The starting design is an antibody Fv directed at a phosphoesterase from Oscillospiraceae, or possibly one domain of it. Every structure and change in binding described here is a computed prediction, and none is measured.

Target: MRIVVISDTHGNSYALESVIMRNTDADWIIHLGDGERELDNFILSHQRMAPKIIHVAGNCDFDSLSDDYFVLPLIGHKLLATHGHLYGVGCSLDKLKALAAANECDIILFGHTHERYQSFEDGFYIMNPGSASIPRDGAKPSFGHIDITPEGDVVTNIVNV

Starting design: VH: EVQLLESGGGLVQPGGSLRLSCAASGFDFSTYAMSWVRQAPGKGLEWVSSILVDPDDTYYADSVKGRFTISRDNSKNTLYLQMNSLRAEDTAVYYCARQQFFYFALYFSLDVWGQGTTVTVSS VL: QAVLTQPASLSASPGASASLTCTLRSGINVVFYSIYWYQQKPGSPPQYLLRYFTDSLKQQGSGVPSRFSGSKDASANAGILLISGLQSEDEADYYCMIWDDFDGVFGGGTKLTVL

Folding the sequences together gives this model.
């Protein structure tokens, strides 16, 4: 199983389209927020992709119909996805871990900071894919992969756009 | 107000053809996927066909593949169903329905339905 | 084997709750499918009620009362429509639906009688 994770595209429709179209065989494509307009436009022209695309509302996604977070059941795992701006992710991951624990999730995805993050800590697989458009960590624009092996292992990678 | 209005139903002999139309108003038709759903007398609902925003993206139930063609004319805000080689089992009320546009569930909810048009296939 | 199986009929009393089931055939797992529910009254087109995938990925149809809710019973491989506080106007046919990729699949429908 492969899950593709993109965040904080901030109007960069070319980066968004490039990432999604390179990964059309993914089981899920998750957009972590701050890119709703370009994602809407992508879906209108690529409606075949709609069933595998999930979006959470970021702080820049005004009047969004998307929720602030979701829980996605996987074989042997549960995934929490959020933009993170409502959970203080710029300061610490404590609130996010508490939300994940309350929902029995072991995989945590967040965005907002435009900084790549990849860790296994406190029993959680945690990833921020960075910004696909305007990173703030001195790195190139990026997105993420989550692979779940047949043995149930979780493998995360952050990849340049 | 969002409205869908079907027309073109009628009585037809087996092997005949009909073309159904669905006139849409009150929303931006060109940005929605659309479906046809039918209901035989005294029976349940059966999905027939869907068309996405790209008019080449069409899908059909196995029971109608090769006989029915869904199409749309966005300049006229109209959905069509061309029904050829009609059979007695095609007798039904035919509804057009708009697919609601949300992430993950965009084309999954049929949120607005027309009143239906009746097709009777009988000798 | 039908893809979706619904009981043909169900009766319940006013003020009670009704639990309508939609069972997926063996080989497809309800956990990974959105279950859509539609209500149809005699002589009228169907109306969208709600979609349920998980508690965090669900949607209520416009104007649909909160006494209608969706859930799943994973051990029974079934989607569930719960109608609480039954009223006489809830007497109708109820259809579940899934999308198998882009192909729509309806259940056979349940006639709910409120006695």
């Amino acid at each position: 199983m492969r899950i593709v994770v993109i965040s904080d595209t901030h109007g960069n429709s070319y980066a968004l389209e490039s990432v999604i179209m390179r990964n059309t065989d993914a089981d899920w494509i998750i957009h972590l927020g701050d890119g709703e307009r370009e994602l809407d436009n992508f879906i209108l022209s690529h409606q075949r992709m709609a069933p595998k695309i999930i979006h959470v509302a970021g702080n820049c996604d005004f009047d969004s119909l998307s929720d602030d977070y979701f829980v996605l059941p996987l074989i042997g795992h549960k995934l929490l996805a959020t933009h993170g701006h409502l959970y203080g992710v710029g300061c610490s991951l404590d609130k996010l871990k508490a939300l994940a624990a309350a929902n029995e999730c072991d995989i945590i995805l967040f965005g907002h900071t435009h900084e790549r993050y990849q860790s296994f800590e406190d029993g959680f697989y945690i990833m921020n894919p960075g910004s696909a458009s305007i990173p703030r960590d001195g790195a190139k624009p990026s997105f993420g992969h989550i692979d779940i092996t047949p043995e149930g292992d979780v493998v995360t990678n952050i990849v340049n756009v | 107000e969002v409205q869908l209005l079907e027309s073109g139903g009628g009585l037809v002999q087996p092997g005949g053809s009909l073309r159904l139309s669905c006139a849409a108003s009150g929303f931006d038709f060109s940005t929605y996927a659309m479906s046809w759903v039918r209901q035989a007398p005294g029976k349940g609902l059966e999905w027939v066909s869907s068309i996405l925003v790209d008019p080449d993206d069409t899908y059909y139930a196995d029971s109608v593949k090769g006989r029915f063609t869904i199409s749309r004319d966005n300049s006229k805000n109209t959905l069509y169903l061309q029904m050829n080689s009609l059979r007695a089992e095609d007798t039904a009320v035919y509804y057009c329905a708009r697919q609601q546009f949300f992430y993950f569930a965009l084309y999954f909810s049929l949120d607005v339905w027309g009143q239906g048009t009746t097709v009777t296939v009988s000798s | 084997q039908a893809v979706l199986t619904q009981p043909a009929s169900l009766s319940a009393s006013p003020g009670a709750s009704a639990s309508l089931t939609c069972t997926l055939r063996s080989g497809i797992n309800v956990v990974f499918y959105s279950i859509y529910w539609y209500q149809q009254k005699p002589g009228s087109p169907p109306q969208y009620l709600l979609r349920y995938f998980t508690d965090s990925l669900k949607q209520q149809g416009s104007g649909v009362p909160s006494r209608f809710s969706g859930s799943k019973d994973a051990s029974a491989n079934a989607g569930i429509l719960l109608i609480s506080g039954l009223q006489s106007e809830d007497e109708a046919d109820y259809y579940c639906m899934i999308w198998d990729d882009f192909d729509g699949v309806f259940g056979g429908g349940t006639k709910l009688t409120v006695l």

Numbering is sequential along each chain. Antibody residues are marked heavy or light, and unmarked residues belong to the target.

The heavy chain covers a helical stretch of the target. In CDR-H2, heavy Asp57 forms a salt bridge with Arg48, while in CDR-H3, heavy Phe101 lies against Ile43, Leu44 and Gln47, and heavy Tyr103 reaches Glu36, Asp40 and His55. The light chain's CDR-L1 and CDR-L2 cover the hydrophobic strand and loop from Phe70 to Ile75.

What happens in round 1, with heavy p.Val53Thr, light p.Phe53Met and light p.Ser56Gly?

Result: The variant scores far below the start, which remains the running best. Beforehand, heavy Val53 touches Gln47, light Phe53 rests on Trp28 and Leu72, and light Ser56 hydrogen-bonds to the Val71 backbone. The variant cannot be placed reliably, so the fate of these contacts is unknown.

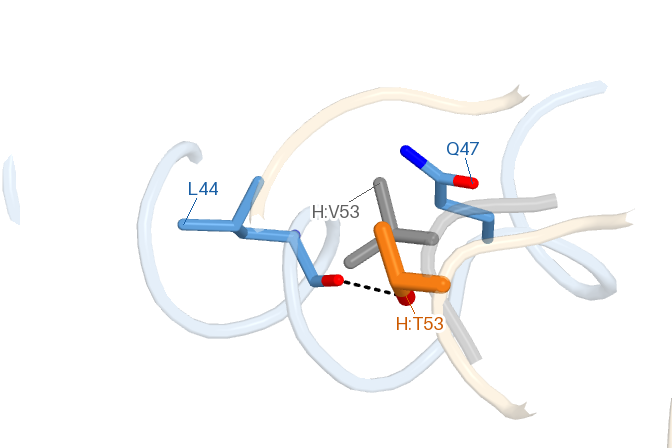
Heavy p.Val53Thr near Leu44 and Gln47, with the old side chain gray, the new one orange and target residues blue. Only one of the repeated predictions is pictured each time, with dashes for its possible hydrogen bonds; the description keeps to bonds found in a majority of the models.

How does round 2 go, with heavy p.Val53Ala and heavy p.Phe102Tyr?

Result: Predicted affinity increases, and both mutations are kept. Heavy Ala53 gives up valine's packing against Gln47 but retains the backbone hydrogen bond, and the backbone of heavy Thr31 now bonds to Gln47 too. Heavy Tyr102 meets Leu65 as phenylalanine does. The smaller alanine may let the loops settle around Gln47.

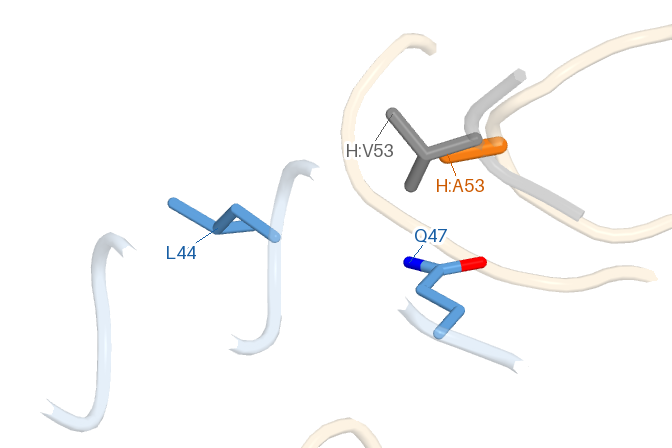
Heavy p.Val53Ala beside Leu44 and Gln47.

What follows from heavy p.Asp57Gln, heavy p.Tyr107Ser and light p.Phe102Gln in round 3?

Result: The design is predicted to bind far worse and is dropped. The mutations remove the charge paired with Arg48 and the rings lying against Ala50, Arg48 and Pro51. Those losses are plausible causes, but there is no dependable model of the new complex.

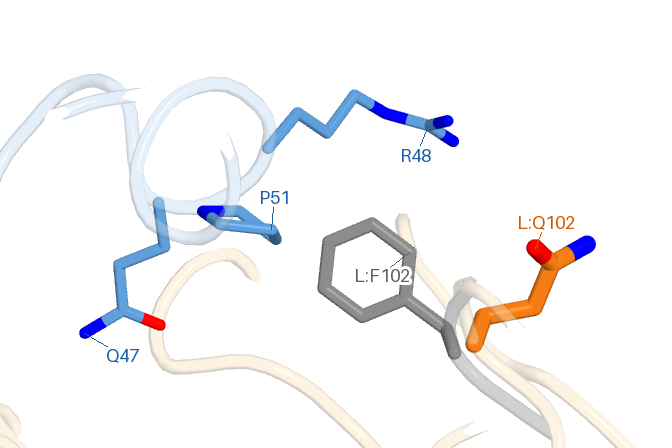
Light p.Phe102Gln, overlaid on the earlier design's pose, with Gln47, Arg48 and Pro51.

In round 4, what do heavy p.Tyr103Ser, heavy p.Leu106Pro and heavy p.Tyr107Gly do?

Result: The predicted effect is positive, giving a new running best. Heavy Ser103 sheds tyrosine's broad packing, still hydrogen-bonds to Asp40, and bonds to His55 through both side chain and backbone. Heavy Pro106 reaches Trp28, whereas leucine has no steady partner, and heavy Gly107 gives up packing against Ala50. Heavy Phe104 shifts from Trp28 and Ile53 to Leu65 and Ser66, suggesting that CDR-H3 resettles as a whole.

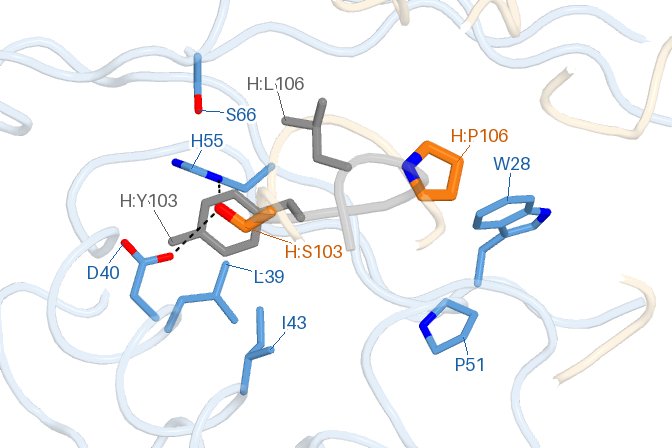
Heavy p.Tyr103Ser and heavy p.Leu106Pro among Trp28, Asp40 and His55.

How does round 5 fare with heavy p.Ala33Ser, heavy p.Gly107Phe and light p.Ser56Ile?

Result: It is far inferior by the score and is set aside. In the running best, heavy Ala33 grazes Gln47, heavy Gly107 grazes Pro51, and light Ser56 bonds to the Val71 backbone. Isoleucine lacks a hydroxyl for that bond and phenylalanine may crowd the loop, though the pose is too uncertain to tell.

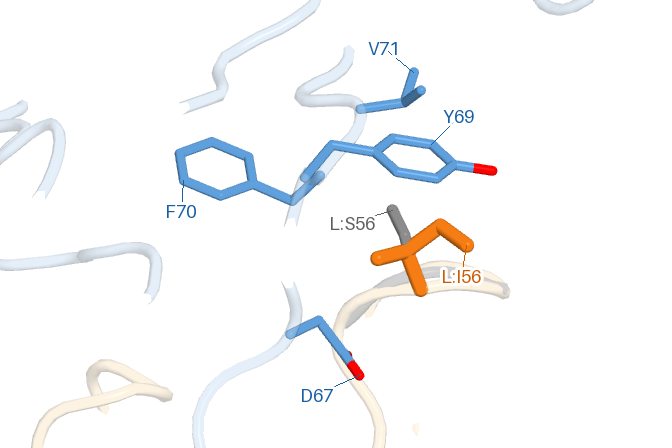
Light p.Ser56Ile beside Tyr69, Phe70 and Val71.

What about heavy p.Phe101Arg, heavy p.Tyr102Lys and light p.Leu57Ile in round 6?

Result: Predicted affinity decreases sharply, and the running best stands. Before the change, heavy Phe101 contacts Ile43 and Ala50, and light Leu57 contacts Ile54 and Phe70. Added positive charge may suit the nonpolar patch under CDR-H3 poorly, but no trustworthy pose emerges.

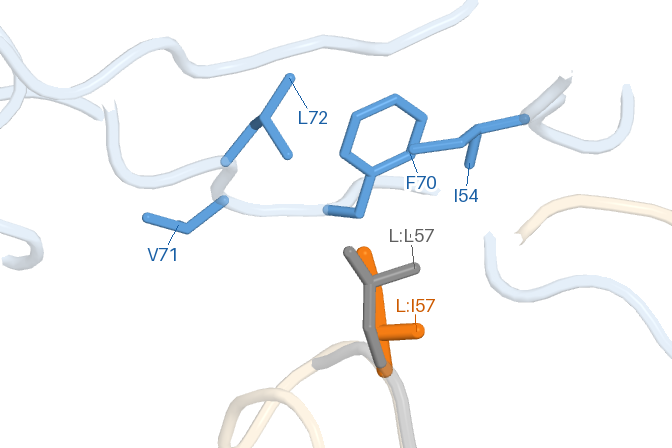
Light p.Leu57Ile, overlaid on the earlier design's pose, with Ile54 and Phe70.

Where do light p.Phe53Leu, light p.Ser56Thr and light p.Phe102Asn lead in round 7?

Result: The variant scores below the running best and is not kept. Light Leu53 only brushes Trp28 and Leu72, and light Asn102 only brushes Arg48 and Pro51, surfaces the rings cover well. Light Thr56 keeps the Val71 bond and adds Tyr69, so lost aromatic packing is the likelier cause.

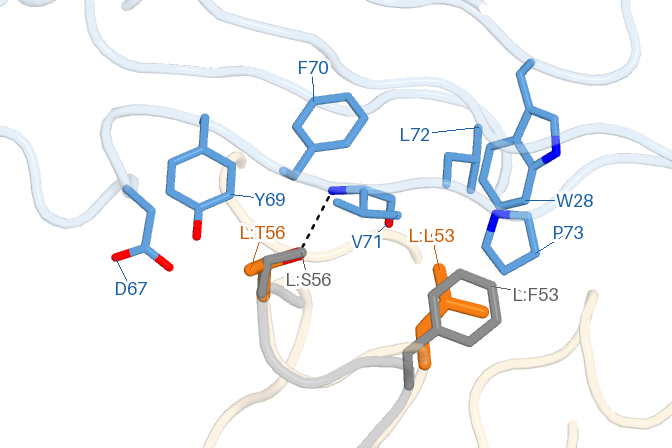
Light p.Ser56Thr and light p.Phe53Leu with Trp28, Tyr69, Val71 and Leu72.

What comes of round 8, with heavy p.Ala53Val, heavy p.Phe104Tyr and light p.Phe32Leu?

Result: The predicted effect is strongly negative, and nothing carries forward. Light Leu32 holds Ile75 but loses Pro73 and Leu74. Heavy Val53 regains its packing with Gln47 as the bond from heavy Thr31 disappears, reversing the pattern of round 2. Either could matter, while heavy Tyr104 keeps the same partners.

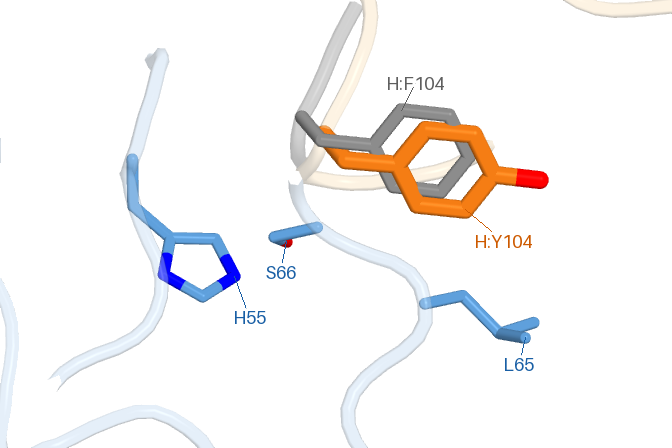
Heavy p.Phe104Tyr near His55, Leu65 and Ser66.

How do heavy p.Asp57Ala and heavy p.Gly107Glu affect round 9?

Result: This design is predicted to bind much worse and is discarded. Heavy Ala57 cannot form the salt bridge with Arg48, and heavy Glu107 finds no steady partner. The missing charge pair probably contributes, as may the loss of glycine's backbone freedom.

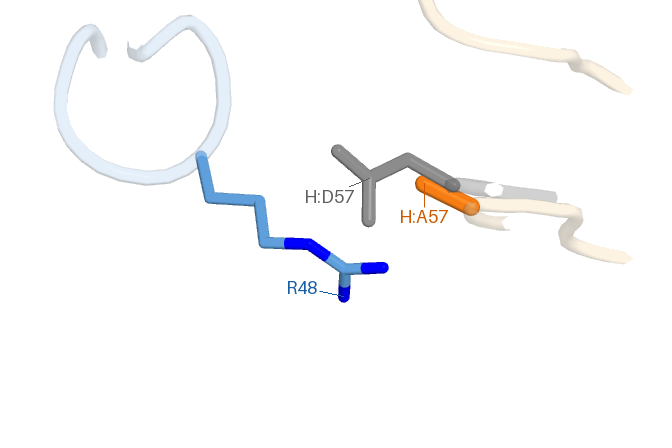
Heavy p.Asp57Ala opposite Arg48.

What does round 10 bring, with heavy p.Ala105Ile, light p.Ser56Thr and light p.Trp99Gln?

Result: It scores far above the running best and replaces it. Light Thr56 preserves the bond to the Val71 backbone and, with an extra methyl group, extends its packing from Phe70 to Tyr69. Heavy Ile105 just reaches Ile53, and heavy Pro106 gains Ile54. Light position 99 has no steady target contact before or after. These modest changes do not fully explain so large a gain.

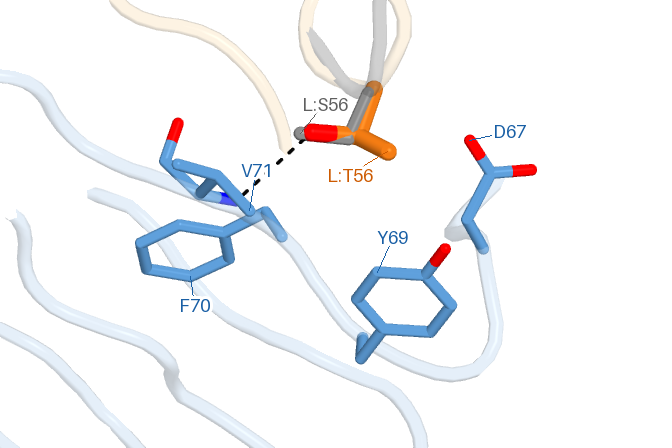
Light p.Ser56Thr alongside Tyr69, Phe70 and Val71.

And heavy p.Tyr32Phe, heavy p.Ser103Ala and light p.Leu57Lys in round 11?

Result: Predicted affinity decreases greatly, so all are left behind. Heavy Ala103 keeps the backbone bond with His55 but loses the hydroxyl's bonds to Asp40 and His55. Light Lys57 gains bonds to Ser66 and the His55 backbone, yet puts a charged residue beside Ile54 and Phe70, which may be costly. Light Thr54 also loses its bond to Val71.

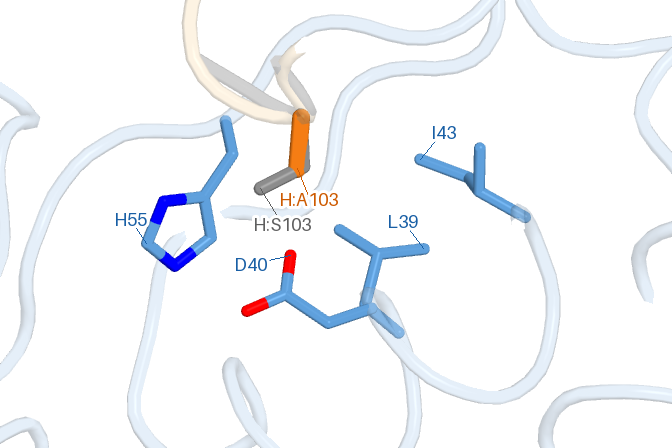
Heavy p.Ser103Ala near Leu39, Asp40 and His55.

How does round 12 turn out, with heavy p.Ile105Val, light p.Phe32Asp and light p.Phe102Arg?

Result: By the score it is far inferior, leaving the running best unchanged. Light Asp32 loses hold of Pro73, Leu74 and Ile75, a nonpolar patch unlikely to welcome a carboxylate. Light Arg102 bonds to the Gln47 backbone but no longer lies against Arg48, perhaps because like charges repel. Heavy Val105 still skims Ile53.

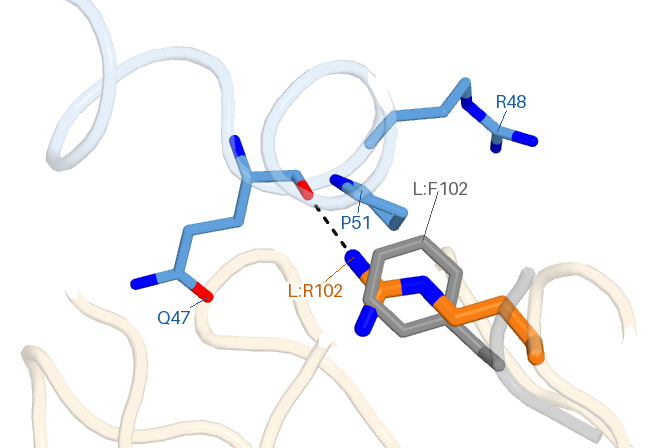
Light p.Phe102Arg with Gln47, Arg48 and Pro51.

What do light p.Ser34Gln, light p.Phe53Tyr and light p.Gly104Tyr change in round 13?

Result: The variant is superior by the score and becomes the running best. Light Tyr53 keeps a ring on Leu72 and Pro73 and restores contact with Trp28. Light Gln34 and light Tyr104 make no steady target contact, so any contribution is probably indirect. Meanwhile, heavy Asp57 adds packing against Arg48, and heavy Phe101 moves from Ala50 to Ile43 and Leu44.

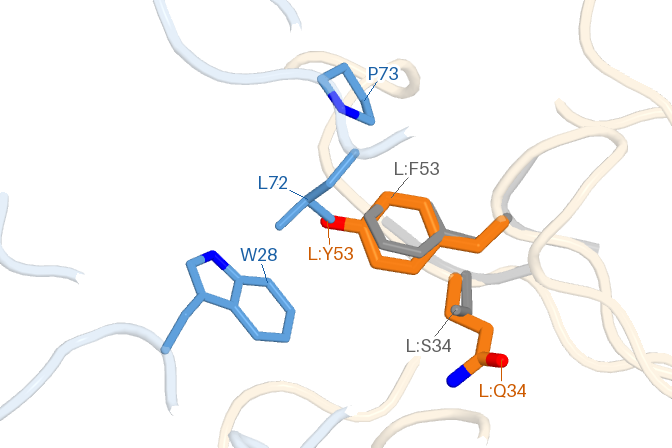
Light p.Phe53Tyr and light p.Ser34Gln, shown with Trp28, Leu72 and Pro73.

In round 14, how do heavy p.Tyr32Ser, heavy p.Phe101Arg and light p.Phe32Leu perform?

Result: Their predicted effect is negative, and they are dropped. Heavy Arg101 retains Ile43 but loses Leu44, light Leu32 loses Pro73, and heavy position 32 stays at the fringe of Gln47. Thinner hydrophobic coverage is a reasonable explanation.

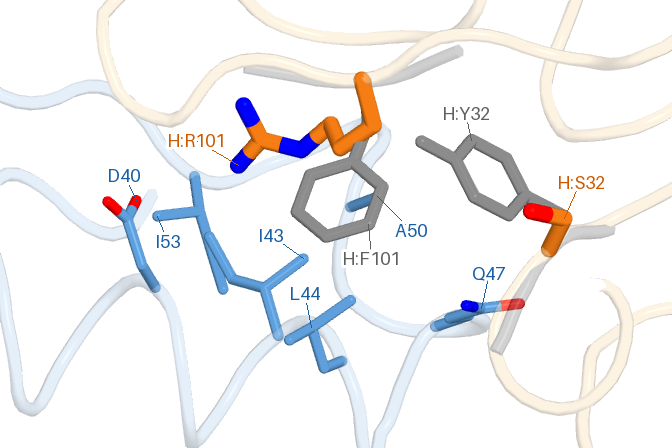
Heavy p.Phe101Arg and heavy p.Tyr32Ser near Ile43, Leu44 and Gln47.

What happens with heavy p.Tyr32Leu, heavy p.Ser103Asn and light p.Phe32Asp in round 15?

Result: The design is predicted to bind worse and is not adopted. Heavy Asn103 keeps the Asp40 bond and adds bonds to Glu36 and Ser66, but light Asp32 again leaves the patch from Pro73 to Ile75. Heavy Gly107 also loses a backbone bond with Ala50. The new polar contacts apparently fail to compensate.

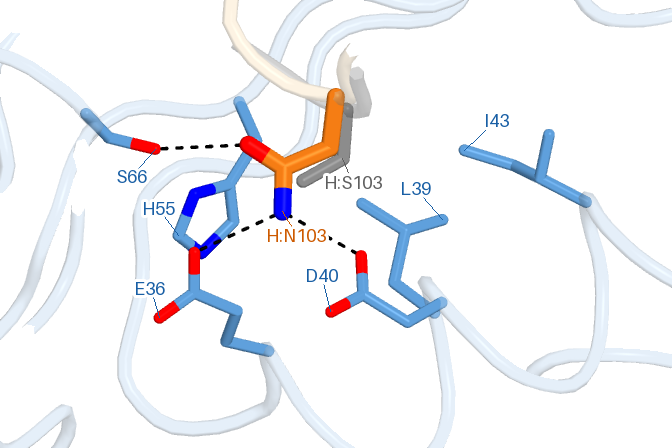
Heavy p.Ser103Asn among Glu36, Asp40, His55 and Ser66.

Which design is best overall?

The round 13 design, which scores far above the start and has a confidently predicted interface. Its heavy chain carries p.Val53Ala, p.Phe102Tyr, p.Tyr103Ser, p.Ala105Ile, p.Leu106Pro and p.Tyr107Gly. Its light chain carries p.Ser34Gln, p.Phe53Tyr, p.Ser56Thr, p.Trp99Gln and p.Gly104Tyr.

Final design: VH: EVQLLESGGGLVQPGGSLRLSCAASGFDFSTYAMSWVRQAPGKGLEWVSSILADPDDTYYADSVKGRFTISRDNSKNTLYLQMNSLRAEDTAVYYCARQQFYSFIPGFSLDVWGQGTTVTVSS VL: QAVLTQPASLSASPGASASLTCTLRSGINVVFYQIYWYQQKPGSPPQYLLRYYTDTLKQQGSGVPSRFSGSKDASANAGILLISGLQSEDEADYYCMIQDDFDYVFGGGTKLTVL

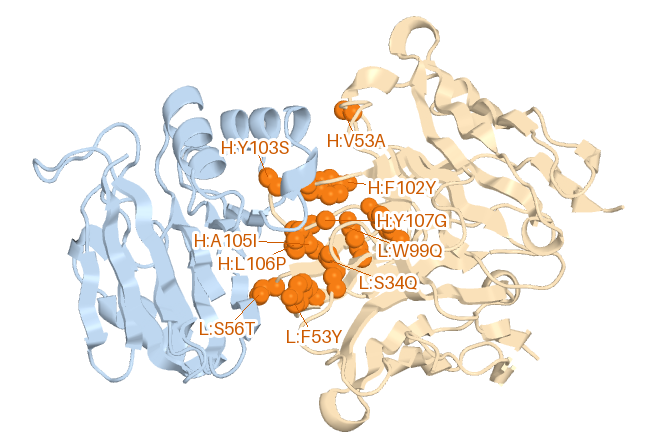
The final complex, with the target pale blue, the binder pale orange and side chains that differ from the start as orange spheres.

What does this target want from a binder?

No mutation is tested alone, so each preference is an inference. The predictions favor aromatic rings at light 32 for Pro73 to Ile75, light 53 for Trp28 and Leu72, light 102 for Arg48 and Pro51, and heavy 101 for Ile43 and Leu44. Along the strand, they favor threonine at light 56, bonded to the Val71 backbone, and leucine at light 57 against Phe70.

For the polar sites, they favor aspartate at heavy 57 opposite Arg48, alanine at heavy 53 beside Gln47, and serine at heavy 103 between Asp40 and His55, in a loop with heavy Pro106 and heavy Gly107. They disfavor replacing those aromatic rings with smaller or charged side chains, breaking the Arg48 salt bridge, removing the hydroxyl at light 56 or heavy 103, and enlarging heavy Gly107.